A nanobody against a DUF4376 domain-containing protein from Parabacteroides

The target is a DUF4376 domain-containing protein from Parabacteroides; the sequence shown may be one domain of it. The binder is a nanobody, a single antibody domain that reaches its target mainly through three loops, CDR1, CDR2 and CDR3. Residues are numbered sequentially along each chain. Every structure here is a computer model, and whether a mutation helps, hurts or changes nothing was likewise computed, not measured.

Target sequence: MELTLKDRVLILNNVLPMYDSRKNIGLKISVTDKIKLSDTEQKDIVTTPVGNGEFEVSFKTVDAMTGIKSFDFTDDELMYLKQRVDFIDRNGMFSAETIESYTKILDEPFVSADKQAEWNKAQGMDTEQ
Starting design: QVQLVESGGGLVQAGGSLRLSCAVSGRTEDMNSAGWFRQAPGKEREFVATILYQIELDLYADSVKGRFTISRDTAKNMVFLQMNSLKIEDTALYYCAVNEKPNSFSYGNEKYYSYWGQGTQVTVSS

Folding the sequences together gives this model.
Amino acid sequence: MELTLKDRVLILNNVLPMYDSRKNIGLKISVTDKIKLSDTEQKDIVTTPVGNGEFEVSFKTVDAMTGIKSFDFTDDELMYLKQRVDFIDRNGMFSAETIESYTKILDEPFVSADKQAEWNKAQGMDTEQ
Amino acid sequence: QVQLVESGGGLVQAGGSLRLSCAVSGRTEDMNSAGWFRQAPGKEREFVATILYQIELDLYADSVKGRFTISRDTAKNMVFLQMNSLKIEDTALYYCAVNEKPNSFSYGNEKYYSYWGQGTQVTVSS
């Protein structure tokens, strides 16, 4: 899965919850260890004016190509990320600033066909009772 | 319900230092960032500093970088702003803010923050 620095910050701070079940916190720790920002990457973060009196967090020394890294998630880690983003979506918490990053997570295919089928069933089976 | 109470404002001479405190109470387990904003009379509220809770990343407005430091004490549920080398243009009402919602990447945008304190006045004299 190819992630920008923005994608990684959104996952680390926004998608992954502070508190969850023991099993899910184990998955959070594993994902965090894979995608956490290096000391050099953290020093690249700056506040940048974006016009109309608003500010945005940006990366001072990184263009799109230097900010992109490939990460391998297990199917269990990916399922957890998808479930977290689906929760955000169901609560109406997508924005124009986050939709690209969050959709990338939702669209990432599982390695296992069984896991993909499990996800597809969960998306089709909610709420009709 | 989340409540924020700022303290530590006051009158200080230019070149001096002041430390602002923000006590955060209520349901805080979902908070993902805290920030300081300021508003001088007749001006729009502007971003000062933010801290992202889960990766402990500190972000600053250019006007305060190197002079101000944001920090938090998780055990006491406190957020701090250490202000050094104060200038007359730092005179403003300073607000603490926190956010629980994952709906923006723009951590310096006040629209990102869900809960606000009442503000504490900082006045810098020559």
């Amino acid at each position: 899965m190819e992630l920008t620095l923005k994608d990684r910050v959104l996952i680390l701070n926004n998608v992954l919850p502070m508190y969850d079940s023991r099993k899910n916190i184990g998955l959070k720790i594993s994902v965090t260890d894979k995608i956490k920002l290096s000391d050099t990457e953290q020093k690249d973060i700056v506040t940048t004016p974006v016009g109309n009196g608003e500010f945005e967090v940006s990366f001072k020394t990184v263009d799109a190509m230097t900010g992109i890294k490939s990460f391998d998630f297990t199917d269990d880690e990916l399922m957890y990320l998808k479930q977290r983003v689906d929760f955000i979506d169901r609560n109406g918490m997508f924005s124009a600033e986050t939709i690209e990053s969050y959709t990338k997570i939702l669209d990432e295919p599982f390695v296992s066909a069984d896991k993909q089928a499990e996800w597809n069933k969960a998306q089709g089976m909610d709420t009709e009772q | 319900q989340v409540q924020l109470v700022e303290s530590g404002g006051g009158l200080v001479q230019a070149g001096g230092s002041l430390r602002l405190s923000c006590a955060v109470s209520g349901r805080t387990e979902d908070m993902n960032s805290a920030g300081w904003f300021r508003q001088a009379p007749g001006k729009e509220r502007e971003f000062v500093a933010t801290i992202l809770y889960q990766i402990e990343l500190d972000l600053y407005a250019d006007s305060v970088k190197g002079r101000f430091t944001i920090s938090r004490d998780t055990a006491k549920n406190m957020v701090f702003l250490q202000m050094n080398s104060l200038k007359i243009e730092d005179t403003a009402l300073y607000y603490c803010a926190v956010n629980e919602k994952p709906n923006s990447f723009s951590y310096g945008n006040e629209k990102y923050y869900s809960y606000w304190g009442q503000g504490t006045q900082v006045t810098v004299s020559s």

How does the starting design sit? In the model, CDR2 lies along the target's N13 and a nonpolar stretch: I55 touches V9 and L12, while L57 and L59 reach I45. Q54 hydrogen-bonds to the backbone of N13 and L16 and to K28. CDR3 covers the other side. There F105 rests among K6, V9, L10 and V57, Y107 meets N14 and V57, and P102 and N103 lie against M93. CDR1 adds a backbone hydrogen bond from N32 to N13. This is the first working design; each round tests mutations on the best design so far.

1. After I55L, how well does this binder bind? Probably much less well than before, so I55 stays. In the working design, this CDR2 isoleucine touches the target's V9 and L12, both nonpolar. With leucine, the model cannot settle on a reliable placement, so there are no new contacts to compare. The two side chains match in size and polarity, which suggests that the shape of the side chain matters here.

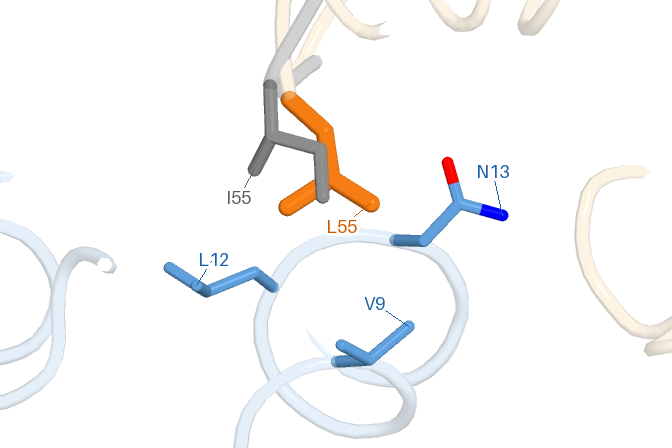
Close-up of I55L with target residues V9, L12 and N13; the old side chain is gray, the new one orange and the target's residues blue. In every panel, a dashed line is a polar contact in that particular model; only those that persist from model to model count as bonds in the text.

2. Compare the N103G variant with the working design: which binds the target more tightly? The N103G variant, by prediction, and G103 is carried forward. N103, in CDR3, lies against the target's M93 and makes a backbone hydrogen bond to S95. G103 gives up the side chain and makes its backbone bond to T98 instead, while neighboring P102 gains a backbone bond to N14. Glycine is small and flexible, which may let the loop settle more favorably.

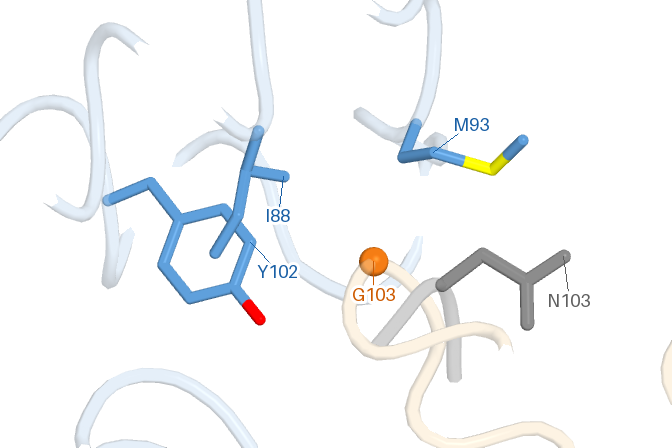
Close-up of N103G with target residues I88, M93 and Y102.

3. Does L59R confer improved recognition of the target? No, recognition is predicted to worsen greatly, and L59 is kept. This CDR2 leucine rests on the target's T47 and F55. R59 instead touches I45, and its side chain hydrogen-bonds to the backbone of Q42 and I45. Elsewhere, G103 loses its bond to T98 and Y107 loses one to N13. The likely reason is that a charged side chain suits this largely nonpolar patch poorly, even with new hydrogen bonds.

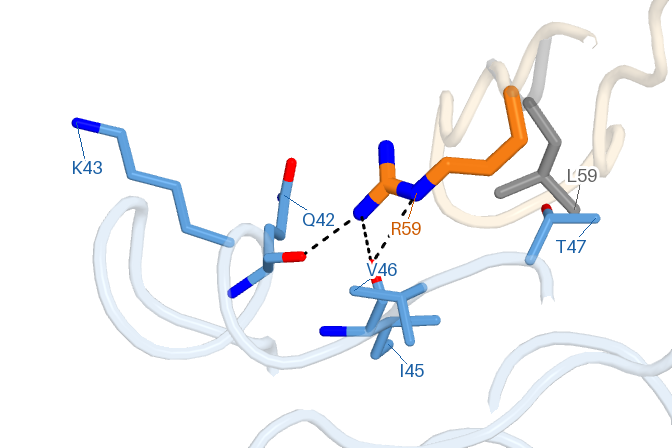
Close-up of L59R, the old binder laid onto the new pose, with target residues Q42, K43, I45, V46 and T47.

4. After P102N, S104F and N109H together, how well does this binder bind? Probably far less well than before, and none of the three is kept. All sit in CDR3. P102 makes backbone hydrogen bonds to the target's N14 and Y102 and lies against N14 and I88; S104 makes a backbone bond to N14; the side chain of N109 bonds to the backbone of N52. The variant has no dependable modelled placement, so the fate of these contacts is unknown, and the blame cannot be divided among the mutations.

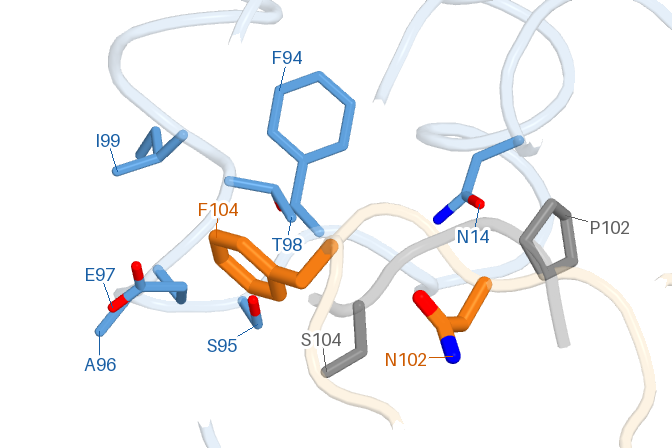
Close-up of P102N and S104F, the variant laid onto the earlier design's pose, with target residues N14, F94, S95, A96, E97, T98 and I99.

5. Compare the F105L variant with the working design: which binds the target more tightly? The working design does, by a wide predicted margin, so F105 stays. This CDR3 phenylalanine touches the target's K6, V9, L10, V57 and E97. L105 still reaches V9 and L10, keeps the backbone bond to E97 and pairs its backbone with V57, but the contact with K6 is gone. Q54 and G103 also lose contacts. Leucine is smaller and has no aromatic ring, so it probably fills this site less well.

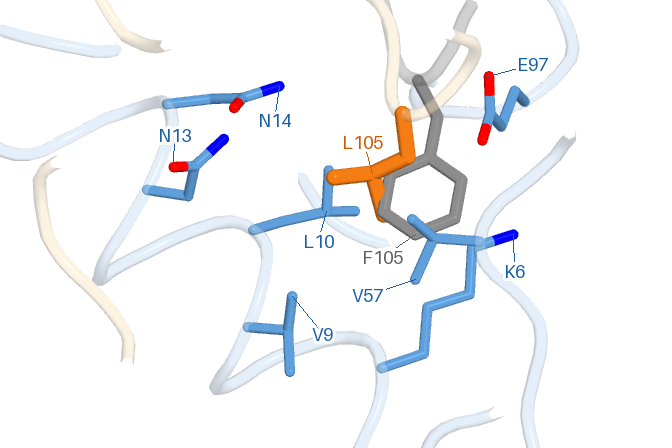
Close-up of F105L with target residues K6, V9, L10, N13, N14, V57 and E97.

6. Does the combination of N32T, G108A and E110Q confer improved recognition of the target? Yes, recognition is predicted to improve greatly, and all three are carried forward. In CDR1, T32 keeps the backbone bond to the target's N13 and now also touches N14. In CDR3, A108 trades a backbone bond with G53 for contact with F55, while residue 110 has no steady contact before or after. F47 and L59 gain contacts around I45, V46 and T47, though L59 leaves F55. The added nonpolar contact may help, but no single mutation can claim the gain.

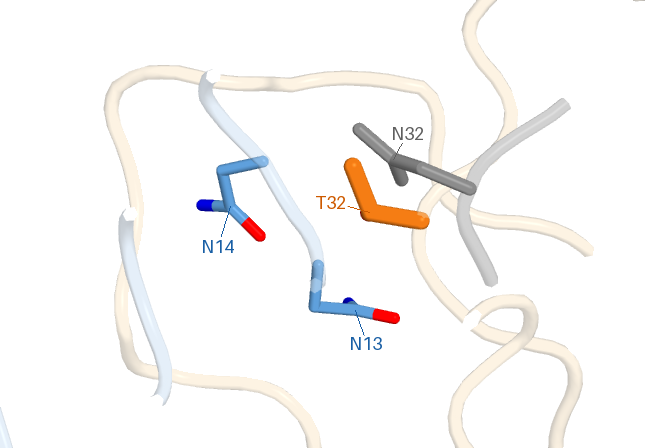
Close-up of N32T with target residues N13 and N14.

7. After Q54R, D58T and S106N together, how well does this binder bind? Probably about as well as before, so the working design stands. In CDR2, R54 adds a side-chain bond to the backbone of the target's N14 but loses Q54's bond to K28 and its contact with M18. Position 58, also in CDR2, has no steady contact either way. In CDR3, S106 bonds to E97 through both side chain and backbone; N106 keeps the backbone bond, while its side chain turns to E56 and the backbone of V57. Gains and losses may simply cancel.

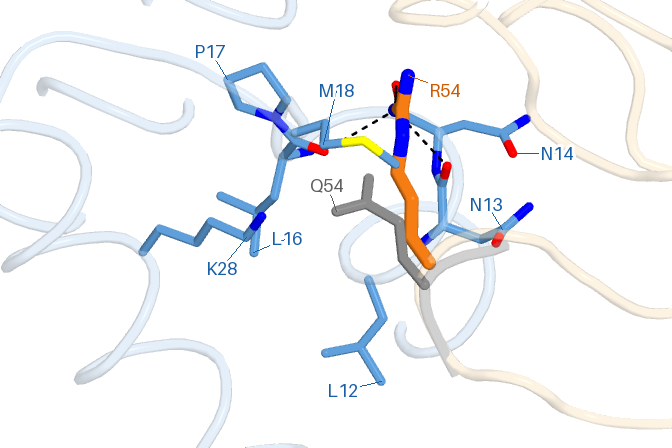
Close-up of Q54R with target residues L12, N13, N14, L16, P17, M18 and K28.

8. Compare the Y107G variant with the working design: which binds the target more tightly? The working design, by a large predicted margin, so Y107 remains. This CDR3 tyrosine hydrogen-bonds to the target's N14 and rests on N14 and V57. G107 makes no steady contact, and T32, Y53 and A61 each lose one too. The plain inference is that glycine, with no side chain, leaves empty a place that the tyrosine ring filled.

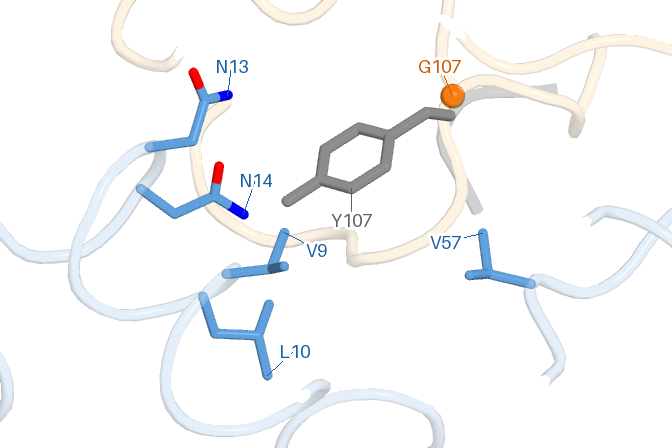
Close-up of Y107G with target residues V9, L10, N13, N14 and V57.

9. Does Y112W confer improved recognition of the target? No; recognition is predicted to be essentially unaffected, and Y112 stays for now. Late in CDR3, Y112 only grazes the target's E97. W112 grazes S95 as well as E97. Both side chains are large and aromatic, and neither engages the target firmly, which probably explains why the exchange matters so little.

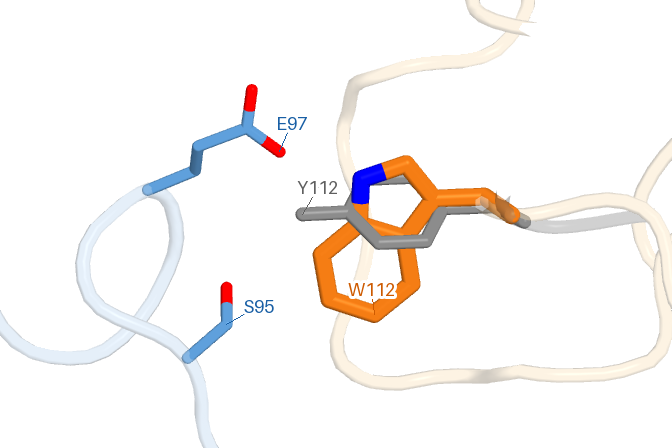
Close-up of Y112W with target residues S95 and E97.

10. After L57W, A108L and Y112L together, how well does this binder bind? Probably far less well than before, and none is carried forward. In CDR2, W57 keeps L57's contact with the target's I45 and adds V9, L37 and Q42, with a hydrogen bond to Q42. In CDR3, L108 reaches T47 and V57 as well as F55, while L112 loses the faint touch on E97. Yet F47, Q54 and I55 all lose contacts. The extra bulk may disturb these neighbors, though the three mutations cannot be separated.

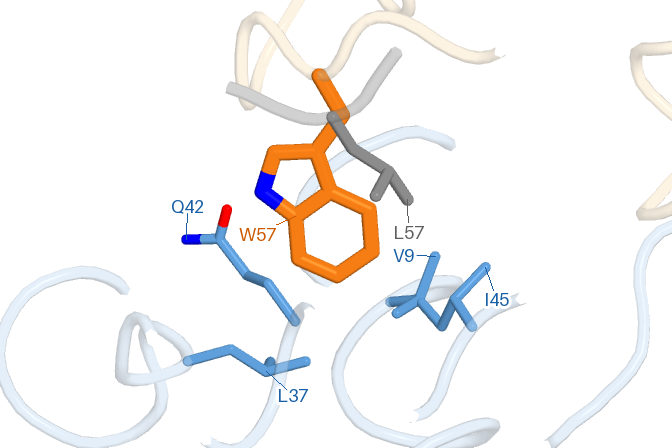
Close-up of L57W with target residues V9, L37, Q42 and I45.

11. Compare the L57I variant with the working design: which binds the target more tightly? Neither; they are predicted to be about equal, and L57 is retained. Both the CDR2 leucine and its isoleucine replacement rest on the target's I45. They are alike in size and equally nonpolar, which probably makes them interchangeable at this spot.

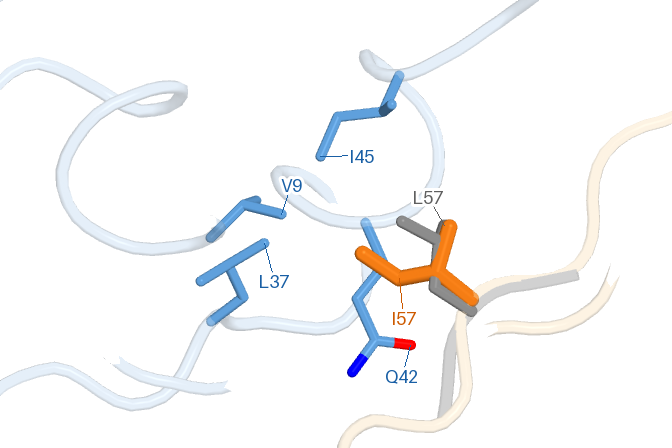
Close-up of L57I with target residues V9, L37, Q42 and I45.

12. Does the combination of Q54R, N109S and Y112K confer improved recognition of the target? No; recognition is predicted to stay about the same, and the working design is unchanged. R54 again adds a side-chain bond to the backbone of the target's N14 while losing K28 and M18. In CDR3, S109 hydrogen-bonds to E54, where N109 made only light contact, and Q110 gains a bond to E54 too. K112 has no steady contact. Y53 leaves M18 and L59 leaves V46, so the new polar contacts may be offset by these losses.

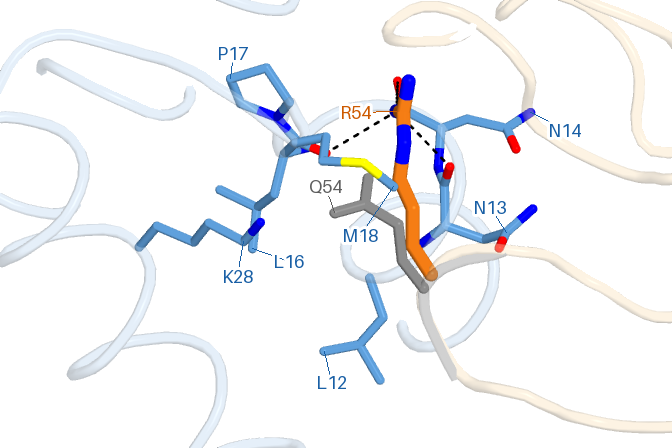
Close-up of Q54R with target residues L12, N13, N14, L16, P17, M18 and K28.

13. After Y53W, Q54R and Y112K together, how well does this binder bind? Probably better than before, and all three are carried forward. In CDR2, W53 keeps the backbone bond to the target's N13 but loses Y53's contact with M18. R54 bonds to the backbone of N13, N14 and L16 and still touches M18, though it gives up K28 and lies near R84, which has the same charge. K112 has no steady contact, and I55 and S106 each lose one. These contacts do not clearly explain the gain, nor show which mutation brings it.

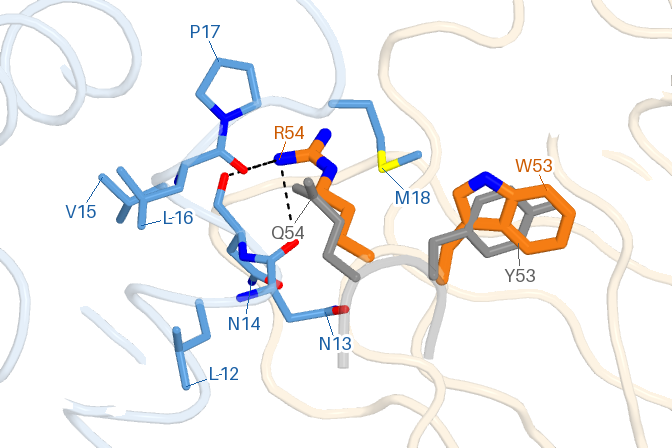
Close-up of Q54R and Y53W with target residues L12, N13, N14, V15, L16, P17 and M18.

14. Compare the variant carrying P102G, S104H and Y107E with the working design: which binds the target more tightly? The working design, by a large predicted margin, so all three CDR3 residues stay. G102 only brushes the target's N14, losing P102's backbone bonds and its contacts with I88 and M93. H104 swaps a backbone bond to N14 for contact with E97, and E107 has no steady contact. The whole binder shifts, and framework residues E46 and F47 lose their hold on G53. Losing the tyrosine ring probably contributes, but the shares cannot be told apart.

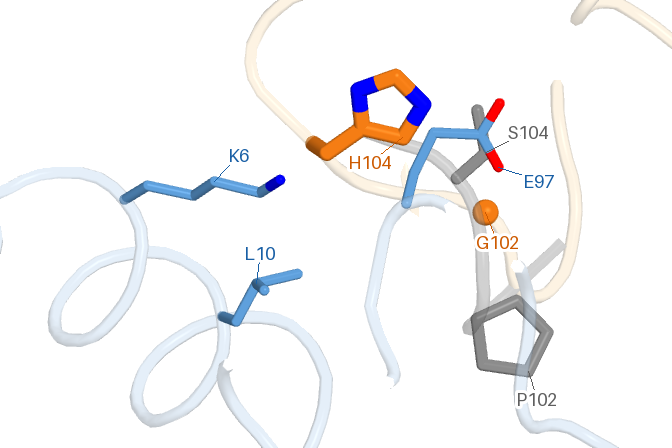
Close-up of P102G and S104H, the old binder laid onto the new pose, with target residues K6, L10 and E97.

15. Does the combination of R54F, G103F and S104G confer improved recognition of the target? No, recognition is predicted to worsen greatly, and the three are dropped. F54 keeps its backbone bond to the target's N13 but cannot replace arginine's side-chain bonds to the backbone of N13, N14 and L16. F103 rests on M93 but loses G103's backbone bonds to M93, S95 and T98, and G104 loses the backbone bond to N14. The binder shifts here too. Phenylalanine's nonpolar side chain cannot hydrogen-bond, a likely part of the loss.

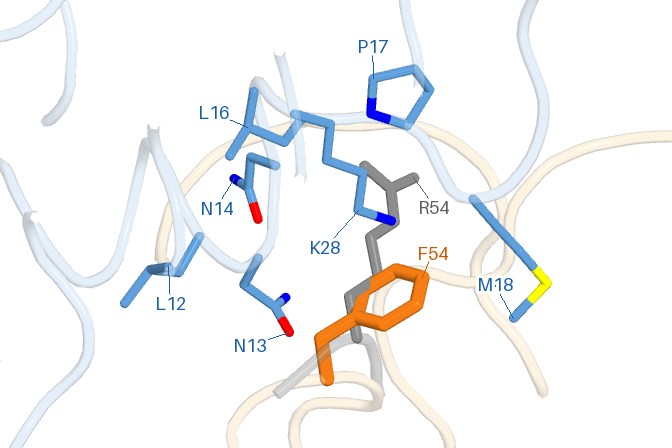
Close-up of R54F with target residues L12, N13, N14, L16, P17, M18 and K28.

16. After L59F, F105Y and Y107S together, how well does this binder bind? Probably far less well than before, and none is kept. In CDR2, F59 still touches the target's T47 and V57 and gains F55, but loses I45. In CDR3, Y105 keeps K6, V9, L10 and V57 but loses the backbone bond to E97. S107 bonds to the backbone of G53, giving up N14 and V57. The binder shifts again. Serine is much smaller than tyrosine and has no ring, which may account for part of the drop.

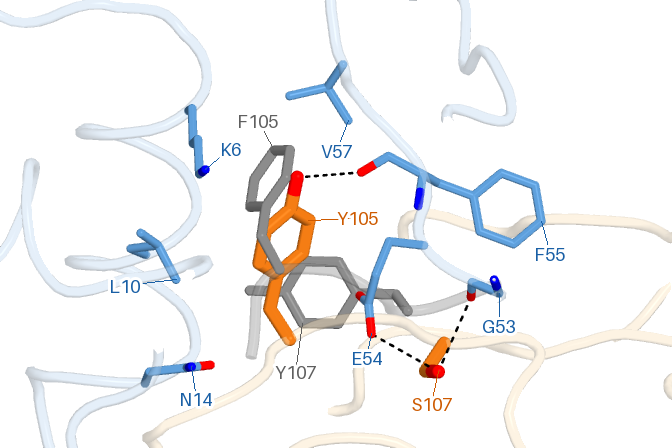
Close-up of F105Y and Y107S with target residues K6, L10, N14, G53, E54, F55 and V57.

Which design comes out best? The one from round 13, predicted to bind far better than the starting design. It carries N32T, Y53W, Q54R, N103G, G108A, E110Q and Y112K.

Final design: QVQLVESGGGLVQAGGSLRLSCAVSGRTEDMTSAGWFRQAPGKEREFVATILWRIELDLYADSVKGRFTISRDTAKNMVFLQMNSLKIEDTALYYCAVNEKPGSFSYANQKKYSYWGQGTQVTVSS

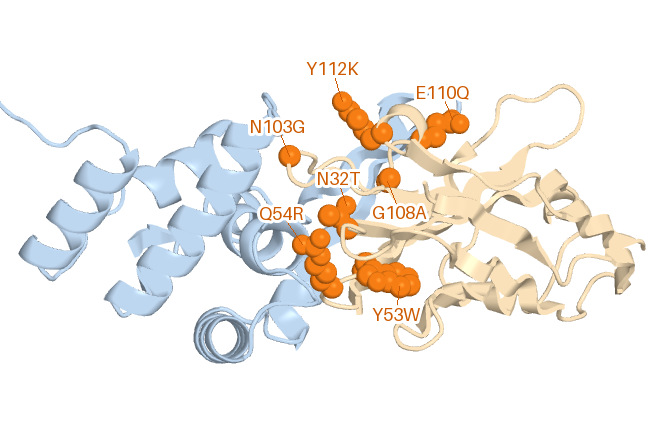
The whole final complex, with the target pale blue, the binder pale orange, and the side chains that differ from the start shown as orange spheres.

What does this target want from a binder? The predictions favor nonpolar side chains in CDR2 facing V9, L12, I45 and T47. Isoleucine is preferred to leucine at 55, leucine or isoleucine serves at 57, and leucine is far better than arginine at 59. In CDR3, they favor phenylalanine over leucine at 105, among K6, V9, L10 and V57, and tyrosine at 107, beside N14 and V57. Position 103 does better as glycine than as asparagine.

Other lessons are less certain, because the mutations came together. Arginine at 54 is tolerated and appears in the best design, where it reaches the backbone of N13, N14 and L16; phenylalanine there appears only in a losing combination. Proline at 102 and serine at 104 are best left alone, since every combination that changed them fared far worse. Threonine at 32, alanine at 108 and glutamine at 110 arrived as a set, so their separate worth is unknown. Position 112 looks forgiving of tryptophan, and probably of lysine.

What should a designer avoid? The predictions warn against a charge at 59, a lost ring at 105 or 107, and probably added bulk at 57, 103 or 108. They also caution against counting contacts alone: round 10 gained several and still fared far worse.